# Editing a minibinder against a Cyanophyceae ATPase

The target is an ATPase from Cyanophyceae, or possibly one domain of it.

Target sequence: MLTLEEGLAIVEQILPQGCLNKAQKIIFRSSWGGQSYHEIARAFDYDYGYIKDTGSKLWQLLTEILGEKVTKLNFKGVLQRYVKLKTGNEGFLAS

Starting binder: MSARFRRIFEQIEDNADDDAAVATYIVQNYAIVLGDGRTTRRLERIFREIARRNPSAALSALLQ

Backbone model:
């Protein structure tokens, strides 16, 4: 199974501009653990509206890059499929 | 309300503009709330409203 850090590394590899910003990483990591935007905003002292908007834009960005709909609820599954297809096609060596 | 139940409704709220995601999430997490009639009725109401406005999303969620 794909780990959080593997998932994050994959996203940053496929991003055209390199890496996620601080808020995007917090949202990615916290959403991986099943936390809501409300929980994230409370835990990190962010405005809820800012977190929700930033999260929505993150999933839309991944949707555009990966060519299928990515949501807060499905992104782990999408990334797991992406790795499975990439590994099967490229003869990837685990490390 | 337990933290687990609260999280379920917050996740629904976070994704309220995506009927397919919410419908799927409700089906996947329905068993967690079955012992609490109020929570069960609340999830059922949300799902029923999705089914009314987006029948294909509701059907897809049930068929998986």
């Amino acid at each position: 199974m794909l780990t959080l850090e593997e998932g994050l590394a994959i996203v940053e590899q496929i991003l055209p501009q390199g890496c996620l910003n601080k808020a995007q990483k917090i949202i990615f990591r916290s959403s991986w653990g099943g936390q809501s935007y409300h929980e994230i905003a409370r835990a990190f002292d962010y405005d809820y509206g800012y977190i929700k908007d930033t999260g929505s834009k993150l999933w839309q960005l991944l949707t555009e890059i990966l060519g299928e709909k990515v949501t807060k609820l499905n992104f782990k599954g999408v990334l797991q499929r992406y790795v499975k297809l990439k590994t099967g096609n490229e003869g990837f060596l685990a490390s | 309300m337990s933290a687990r139940f609260r999280r379920i409704f917050e996740q629904i709220e976070d994704n309220a503009d995506d009927d397919a995601a919410v419908a799927t999430y409700i089906v996947q997490n329905y068993a967690i709330v079955l012992g609490d009639g109020r929570t069960t009725r609340r999830l059922e109401r949300i799902f029923r409203e999705i089914a009314r406005r987006n029948p294909s999303a509701a059907l897809s969620a049930l068929l998986q």

All structures here come from a model, and all effects on binding are predicted from them rather than measured.

## Arg7 to Phe, Glu10 to Thr

With phenylalanine in place of Arg7 and threonine in place of Glu10, predicted affinity decreases. Both edits remove charges from the binder's first helix. Neither this variant nor the starting design can be placed reliably on the target, so contacts offer no explanation. The starting design remains the parent, the best so far and the base for the next edit.

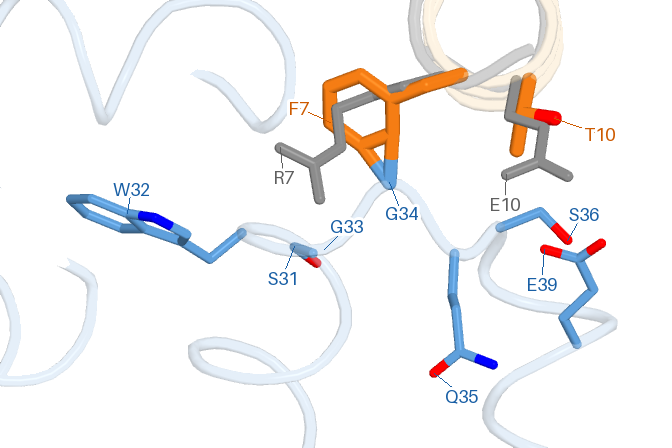
Binder Phe7 and Thr10 (orange) with the old side chains (gray) overlaid on the new pose, near target Trp32, Ser36 and Glu39 (blue). Only one of the repeated predictions is pictured each time, with dashes for its possible hydrogen bonds; some don't hold up in repeat predictions, and the text doesn't count them.

## Glu13 to Ser

A variant with serine in place of Glu13 is predicted to bind worse. Serine generally favors helices less than glutamate does, which might weaken the first helix, but the pose is too uncertain to interpret.

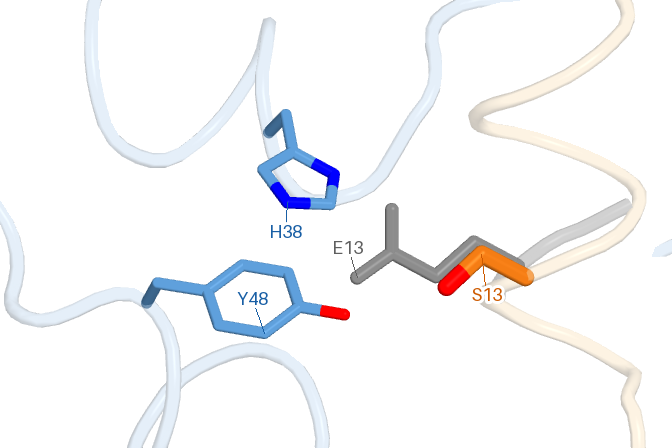
Serine in place of binder Glu13, with target His38 and Tyr48.

## Glu10 to Leu

The modelled interface deteriorates with leucine in place of Glu10. Leucine suits a helix but offers no charge or side-chain hydrogen bonding. Without a dependable pose, it is unclear whether that loss matters.

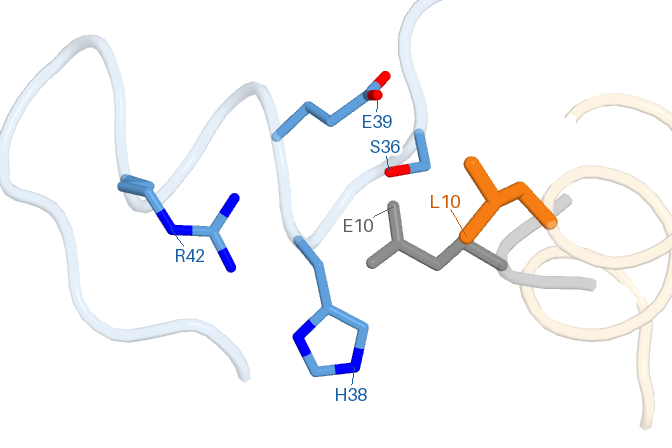
Leucine in place of binder Glu10, with target Ser36, His38, Glu39 and Arg42.

## Asn15 to Tyr, Asp18 to Thr

Tyrosine in place of Asn15 and threonine in place of Asp18 together decrease predicted affinity. The binder's first helix gains a bulky ring and the following loop loses a charge. Either could be responsible, and the docking remains unresolved.

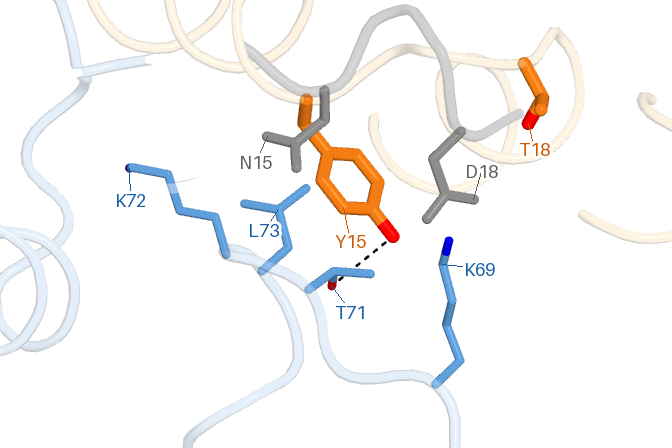
The binder's new Tyr15 and Thr18, with target Lys69, Thr71, Lys72 and Leu73.

## Arg7 to Gln, Ala21 to Phe

With glutamine in place of Arg7 and phenylalanine in place of Ala21, the design is predicted to bind worse. Removing a charge from the first helix and adding an aromatic group to the second leaves it without a clear position on the target.

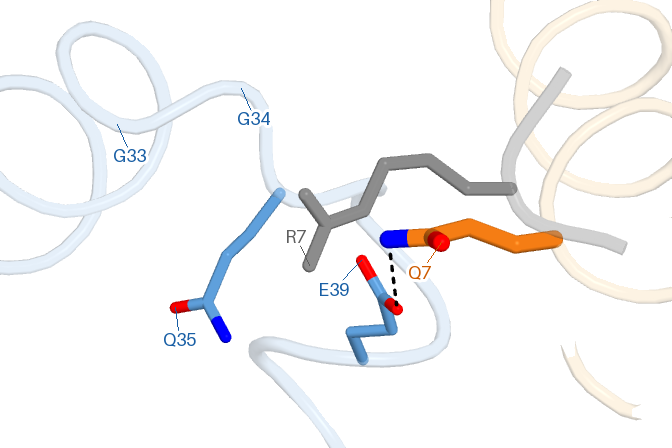
Glutamine in place of binder Arg7, with target Gly34, Gln35 and Glu39.

## Arg7 to Ala, Asp14 to Met

This variant has alanine in place of Arg7 and methionine in place of Asp14, and its modelled interface deteriorates. Both first-helix positions go from charged to nonpolar, with no trustworthy contacts to show which edit matters.

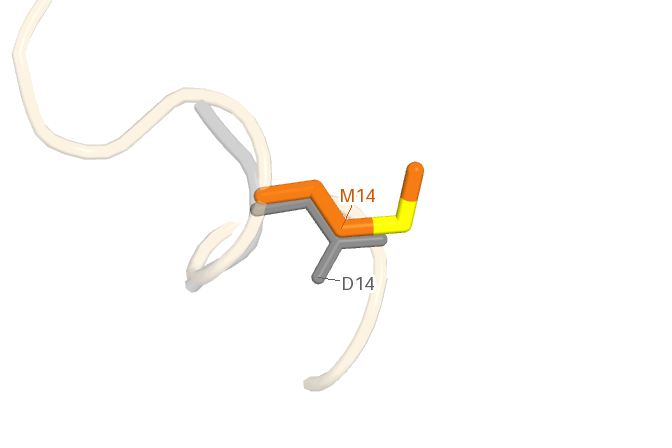
Methionine in place of binder Asp14, with the old binder overlaid on the new pose and no target residue close enough to draw.

## Glu13 to Asp

Predicted affinity decreases with aspartate in place of Glu13, and the pose stays uncertain. Aspartate keeps the charge, so charge alone seems insufficient here. Like serine, it is shorter than glutamate and less suited to a helix, which could account for both results.

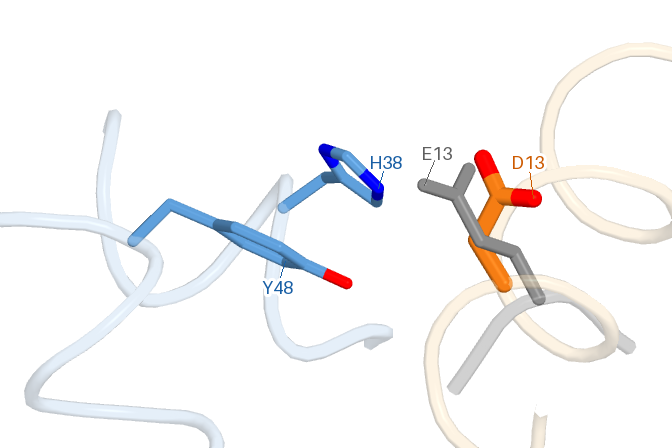
Aspartate in place of binder Glu13, with target His38 and Tyr48.

## Asp14 to Leu, Ala21 to Glu

Leucine in place of Asp14, paired with glutamate in place of Ala21, gives a variant predicted to bind worse. In effect, a negative charge moves from the binder's first helix to its second. No credible docking emerges to explain the result.

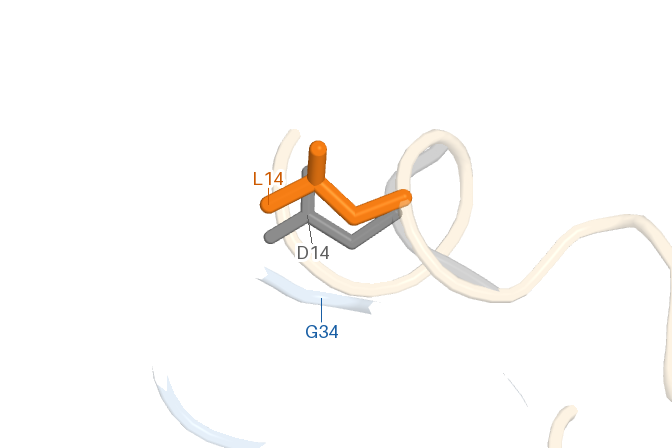
Leucine in place of binder Asp14 near target Gly34, with the old binder overlaid on the new pose.

## Arg7 to Leu, Asp18 to Tyr

With leucine in place of Arg7 and tyrosine in place of Asp18, the modelled interface deteriorates. The binder's first helix and adjoining loop become more hydrophobic, but where they would meet the target is still unclear.

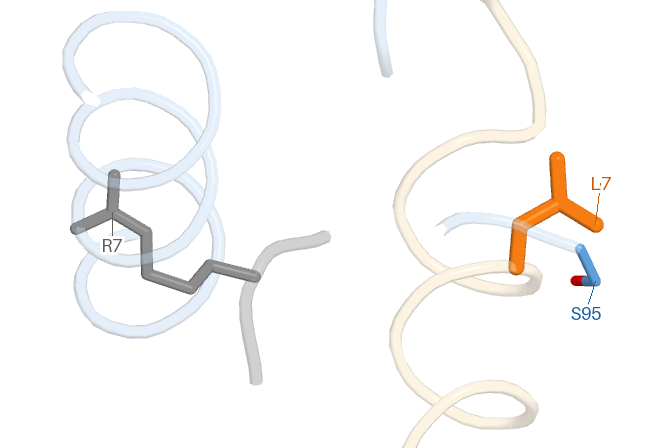
Leucine in place of binder Arg7 near target Ser95, with the old binder overlaid on the new pose.

## Gln11 to Asn, Glu44 to Arg

Asparagine in place of Gln11 and arginine in place of Glu44 leave predicted affinity about the same.

Unlike the parent, however, this variant has a pose clear enough to read. Asn11, on the first helix, hydrogen bonds to the target's Gly34 backbone and to its Lys72, while resting against target Ser36 and Leu73. Arg44, on the third helix, makes no lasting contact. Asparagine carries the same amide as glutamine on a side chain one carbon shorter, and that reach may fit this spot better. With no overall gain, the variant is not carried forward.

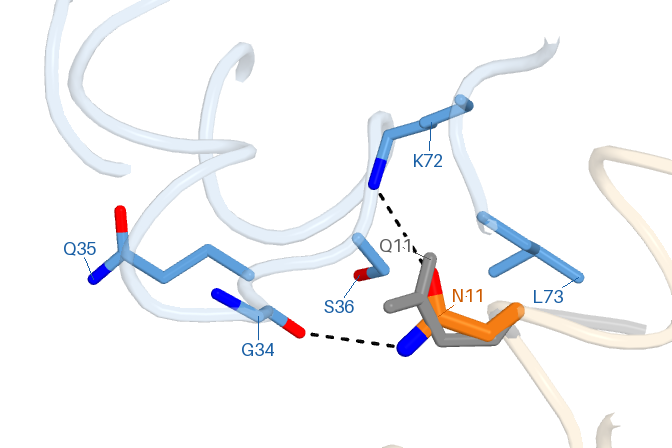
Asparagine in place of binder Gln11, with target Gly34, Ser36, Lys72 and Leu73.

## Asp14 to Leu

On its own, leucine in place of Asp14 decreases predicted affinity. There is no reliable pose, but every variant with a hydrophobic residue at this first-helix position has fared worse, suggesting that the aspartate is useful.

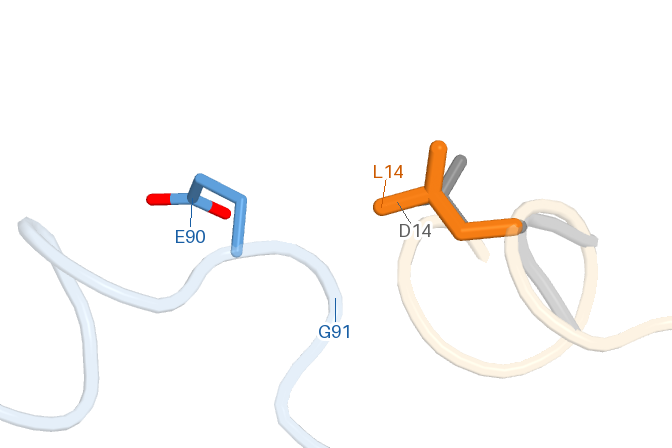
Leucine in place of binder Asp14 near target Glu90 and Gly91, with the old binder overlaid on the new pose.

## Arg7 to Tyr, Tyr25 to Asn

A variant carrying tyrosine in place of Arg7 and asparagine in place of Tyr25 is predicted to bind worse. The first helix gains an aromatic ring as the second loses one. The placement is doubtful, and the effects cannot be separated.

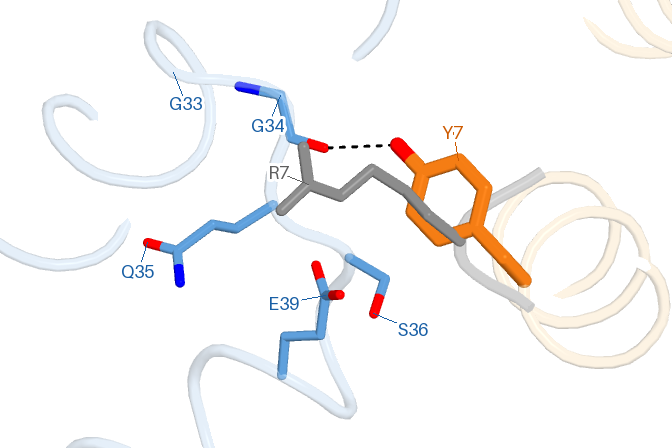
Tyrosine in place of binder Arg7, with target Gly34, Gln35 and Glu39.

## Arg7 to His, Ala21 to Leu

The modelled interface deteriorates with histidine in place of Arg7 and leucine in place of Ala21. A compact polar ring enters the first helix and extra bulk enters the second. Neither can be singled out, since the binder finds no convincing position.

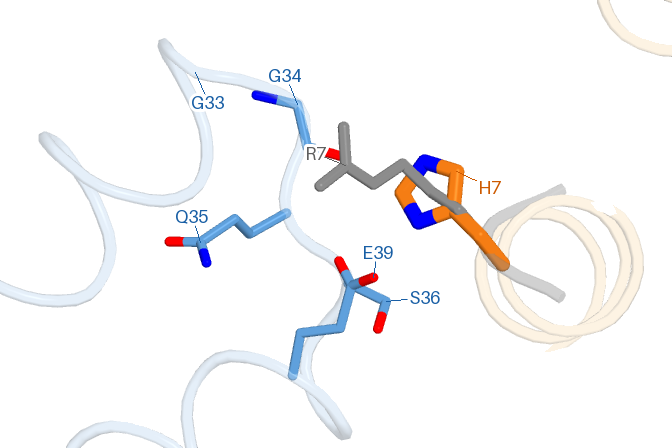
Histidine in place of binder Arg7, with target Gly34, Ser36 and Glu39.

## Gln11 to Asn, Asn15 to Ser

With asparagine in place of Gln11 and serine in place of Asn15, predicted affinity increases.

The parent's uncertain placement gives way to a defined one. Binder Asn11 again hydrogen bonds to the backbone of target Gly34 and to Lys72, and lies against Ser36 and Leu73. Ser15, a turn further along the first helix, only grazes target Leu73.

Asn11 made the same contacts alongside Arg44 without a net gain, so they are not the whole explanation. Perhaps the smaller residue at position 15 lets the helix settle more comfortably. Both edits pass into the new parent.

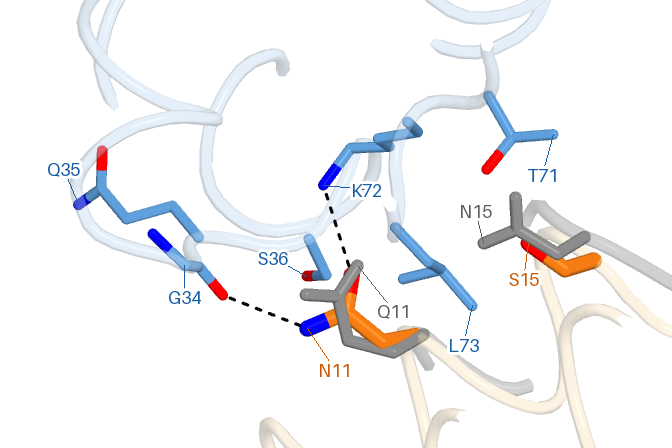
The binder's new Asn11 and Ser15, with target Gly34, Ser36, Lys72 and Leu73.

## Arg4 to Glu, Ser60 to Arg

Glutamate in place of Arg4 and arginine in place of Ser60 produce a variant predicted to bind far better.

Neither position, on the first and fourth helices respectively, holds a steady contact with the target before or after. The differences appear elsewhere. Binder Asp14 gains a salt bridge with target Lys72. Meanwhile, binder Arg7 loses its hydrogen bond to the target's Gly33 backbone and its packing against Gly34, and binder Glu10 loses a salt bridge with target Arg42.

Redistributing charge may shift how the first helix sits, though the contacts do not readily explain so large a gain. Both edits are kept.

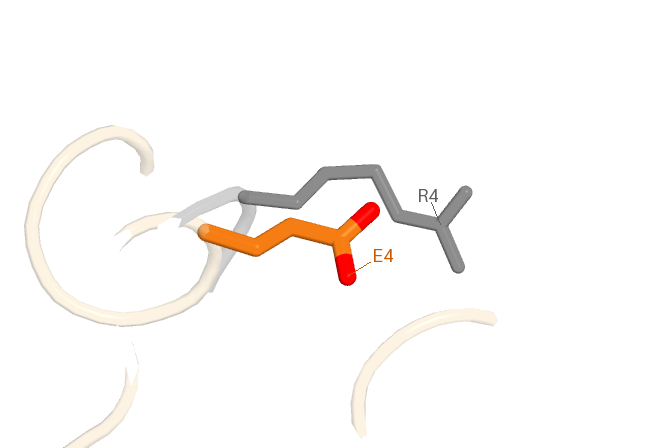
Glutamate in place of binder Arg4, with no target residue close enough to draw.

## Arg7 to His, Phe9 to Leu

With histidine in place of Arg7 and leucine in place of Phe9, the modelled interface improves.

In the parent, Arg7 lies against target Glu39 and forms a salt bridge with it. His7 keeps the packing and hydrogen bonds to Glu39 and to the target's Gly34 backbone. Its shorter side chain, with ring nitrogens that can donate or accept hydrogen bonds, may suit this polar patch. Position 9, also on the first helix, has no persistent target contact in either design.

Further along, binder Ser15 gains a hydrogen bond to the backbone of target Leu73, and binder Asp18 gains hydrogen bonds to target Thr71 and Asn74. His7 appeared earlier in a variant that fared worse, so any benefit may depend on the accompanying edits. This variant becomes the parent.

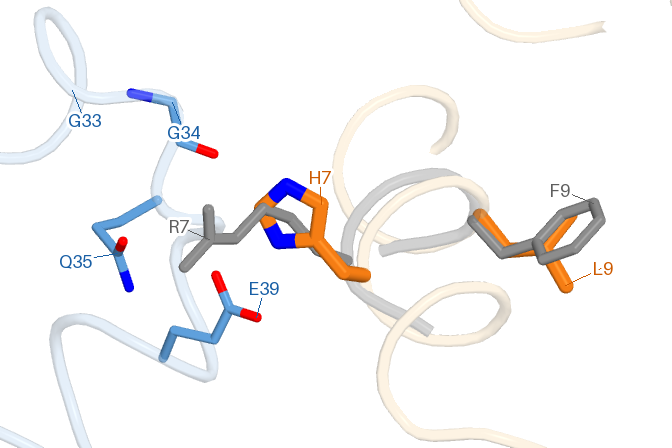
The binder's new His7 and Leu9, with target Gly34, Gln35 and Glu39.

## Phe5 to Ala

Alanine in place of Phe5 increases predicted affinity. Neither side chain consistently touches the target, so contacts do not explain the gain. Alanine strongly favors helices and might steady the first helix or alter its packing within the binder. The edit is carried forward.

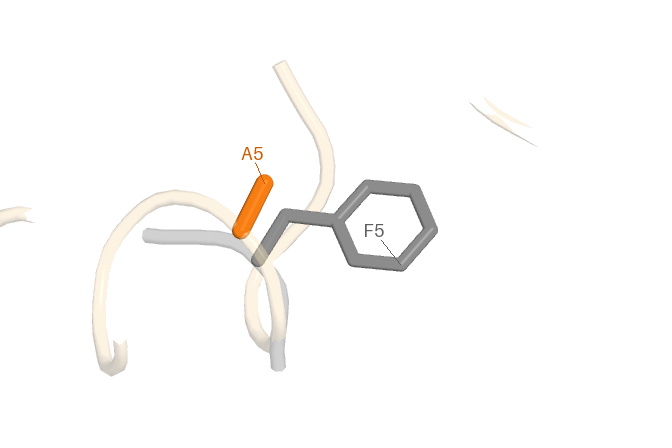
Alanine in place of binder Phe5, with no target residue near enough to show.

## Ile32 to Ala, Leu43 to Phe

Given alanine in place of Ile32 and phenylalanine in place of Leu43, the design is predicted to bind worse. These positions, on the second and third helices, have no regular contact with the target before or after. Shrinking one hydrophobic side chain and enlarging another may disturb the binder's own packing. The parent is unchanged.

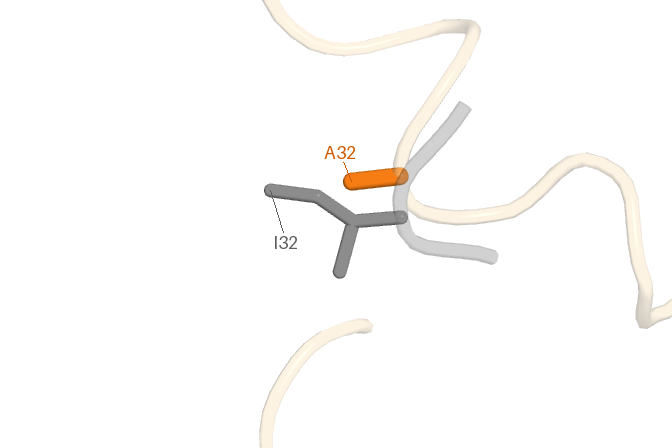
Alanine in place of binder Ile32, with no target residue within drawing distance.

## Asn11 to Leu

With leucine in place of Asn11, the modelled interface deteriorates sharply.

Leucine still rests against target Ser36, but the hydrogen bonds to the target's Gly34 backbone and Lys72 disappear. Leucine is close to asparagine in size and branching but lacks the amide, so this single edit suggests that filling the space is not enough and that the polar bonds matter. The parent keeps Asn11.

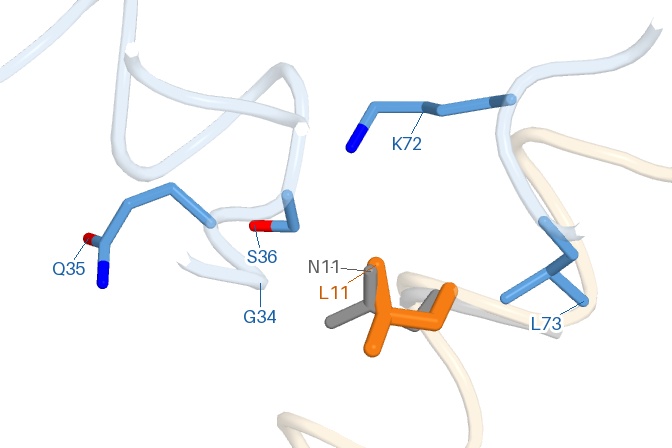
Leucine in place of binder Asn11, with target Gly34, Ser36, Lys72 and Leu73.

## The final design

The best design is the variant that introduced Ala5. It also carries Glu4, His7, Leu9, Asn11, Ser15 and Arg60. Its interface is modelled with confidence, and it is predicted to bind far better than the starting design.

Final binder: MSAEARHILENIEDSADDDAAVATYIVQNYAIVLGDGRTTRRLERIFREIARRNPSAALRALLQ

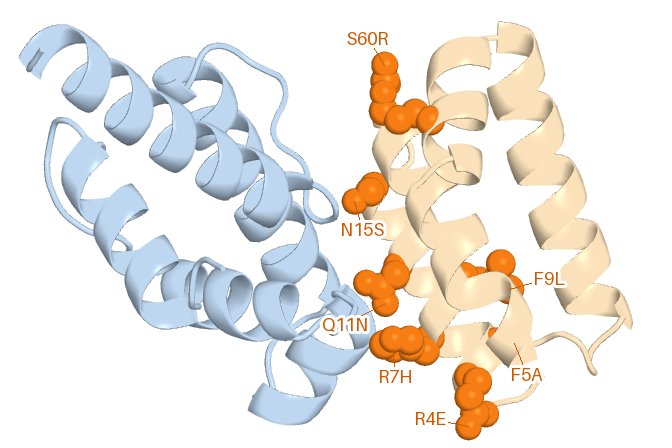
The final complex, with the target pale blue, the binder pale orange and side chains that differ from the start as orange spheres.

## What this target wants from a binder

The predictions favor a largely polar helix face laid against the target's Gly34 to Glu39 stretch and its Lys69 to Asn74 stretch. The clearest preference is for a short amide at binder position 11, where asparagine links the target's Gly34 backbone with Lys72 and packs against Ser36. An acid suits position 14: aspartate forms a salt bridge with that same lysine, lies against target Tyr37 and hydrogen bonds to its backbone.

Around this center, the favored design uses more hydrogen-bonding side chains, though their separate contributions are less certain. Binder His7 bonds to target Glu39, and the small Ser15 to the backbone of target Leu73. Binder Glu10 bonds to target Ser36 and packs against His38, despite sitting near the like charge of target Glu39. In the binder's loop, Asp18 bonds to target Thr71 and Asn74, while the Asp17 backbone reaches target Lys69. Nonpolar contact comes from second-helix Ala21 and Tyr25, which rest against target Leu73.

The predictions argue against leucine at binder positions 10, 14 and especially 11, and against shortening Glu13 to serine or aspartate. Away from the interface, they favor alanine at position 5 and Glu4 together with Arg60, while disfavoring the pairing of Ala32 with Phe43, so positions without a steady target contact also deserve attention.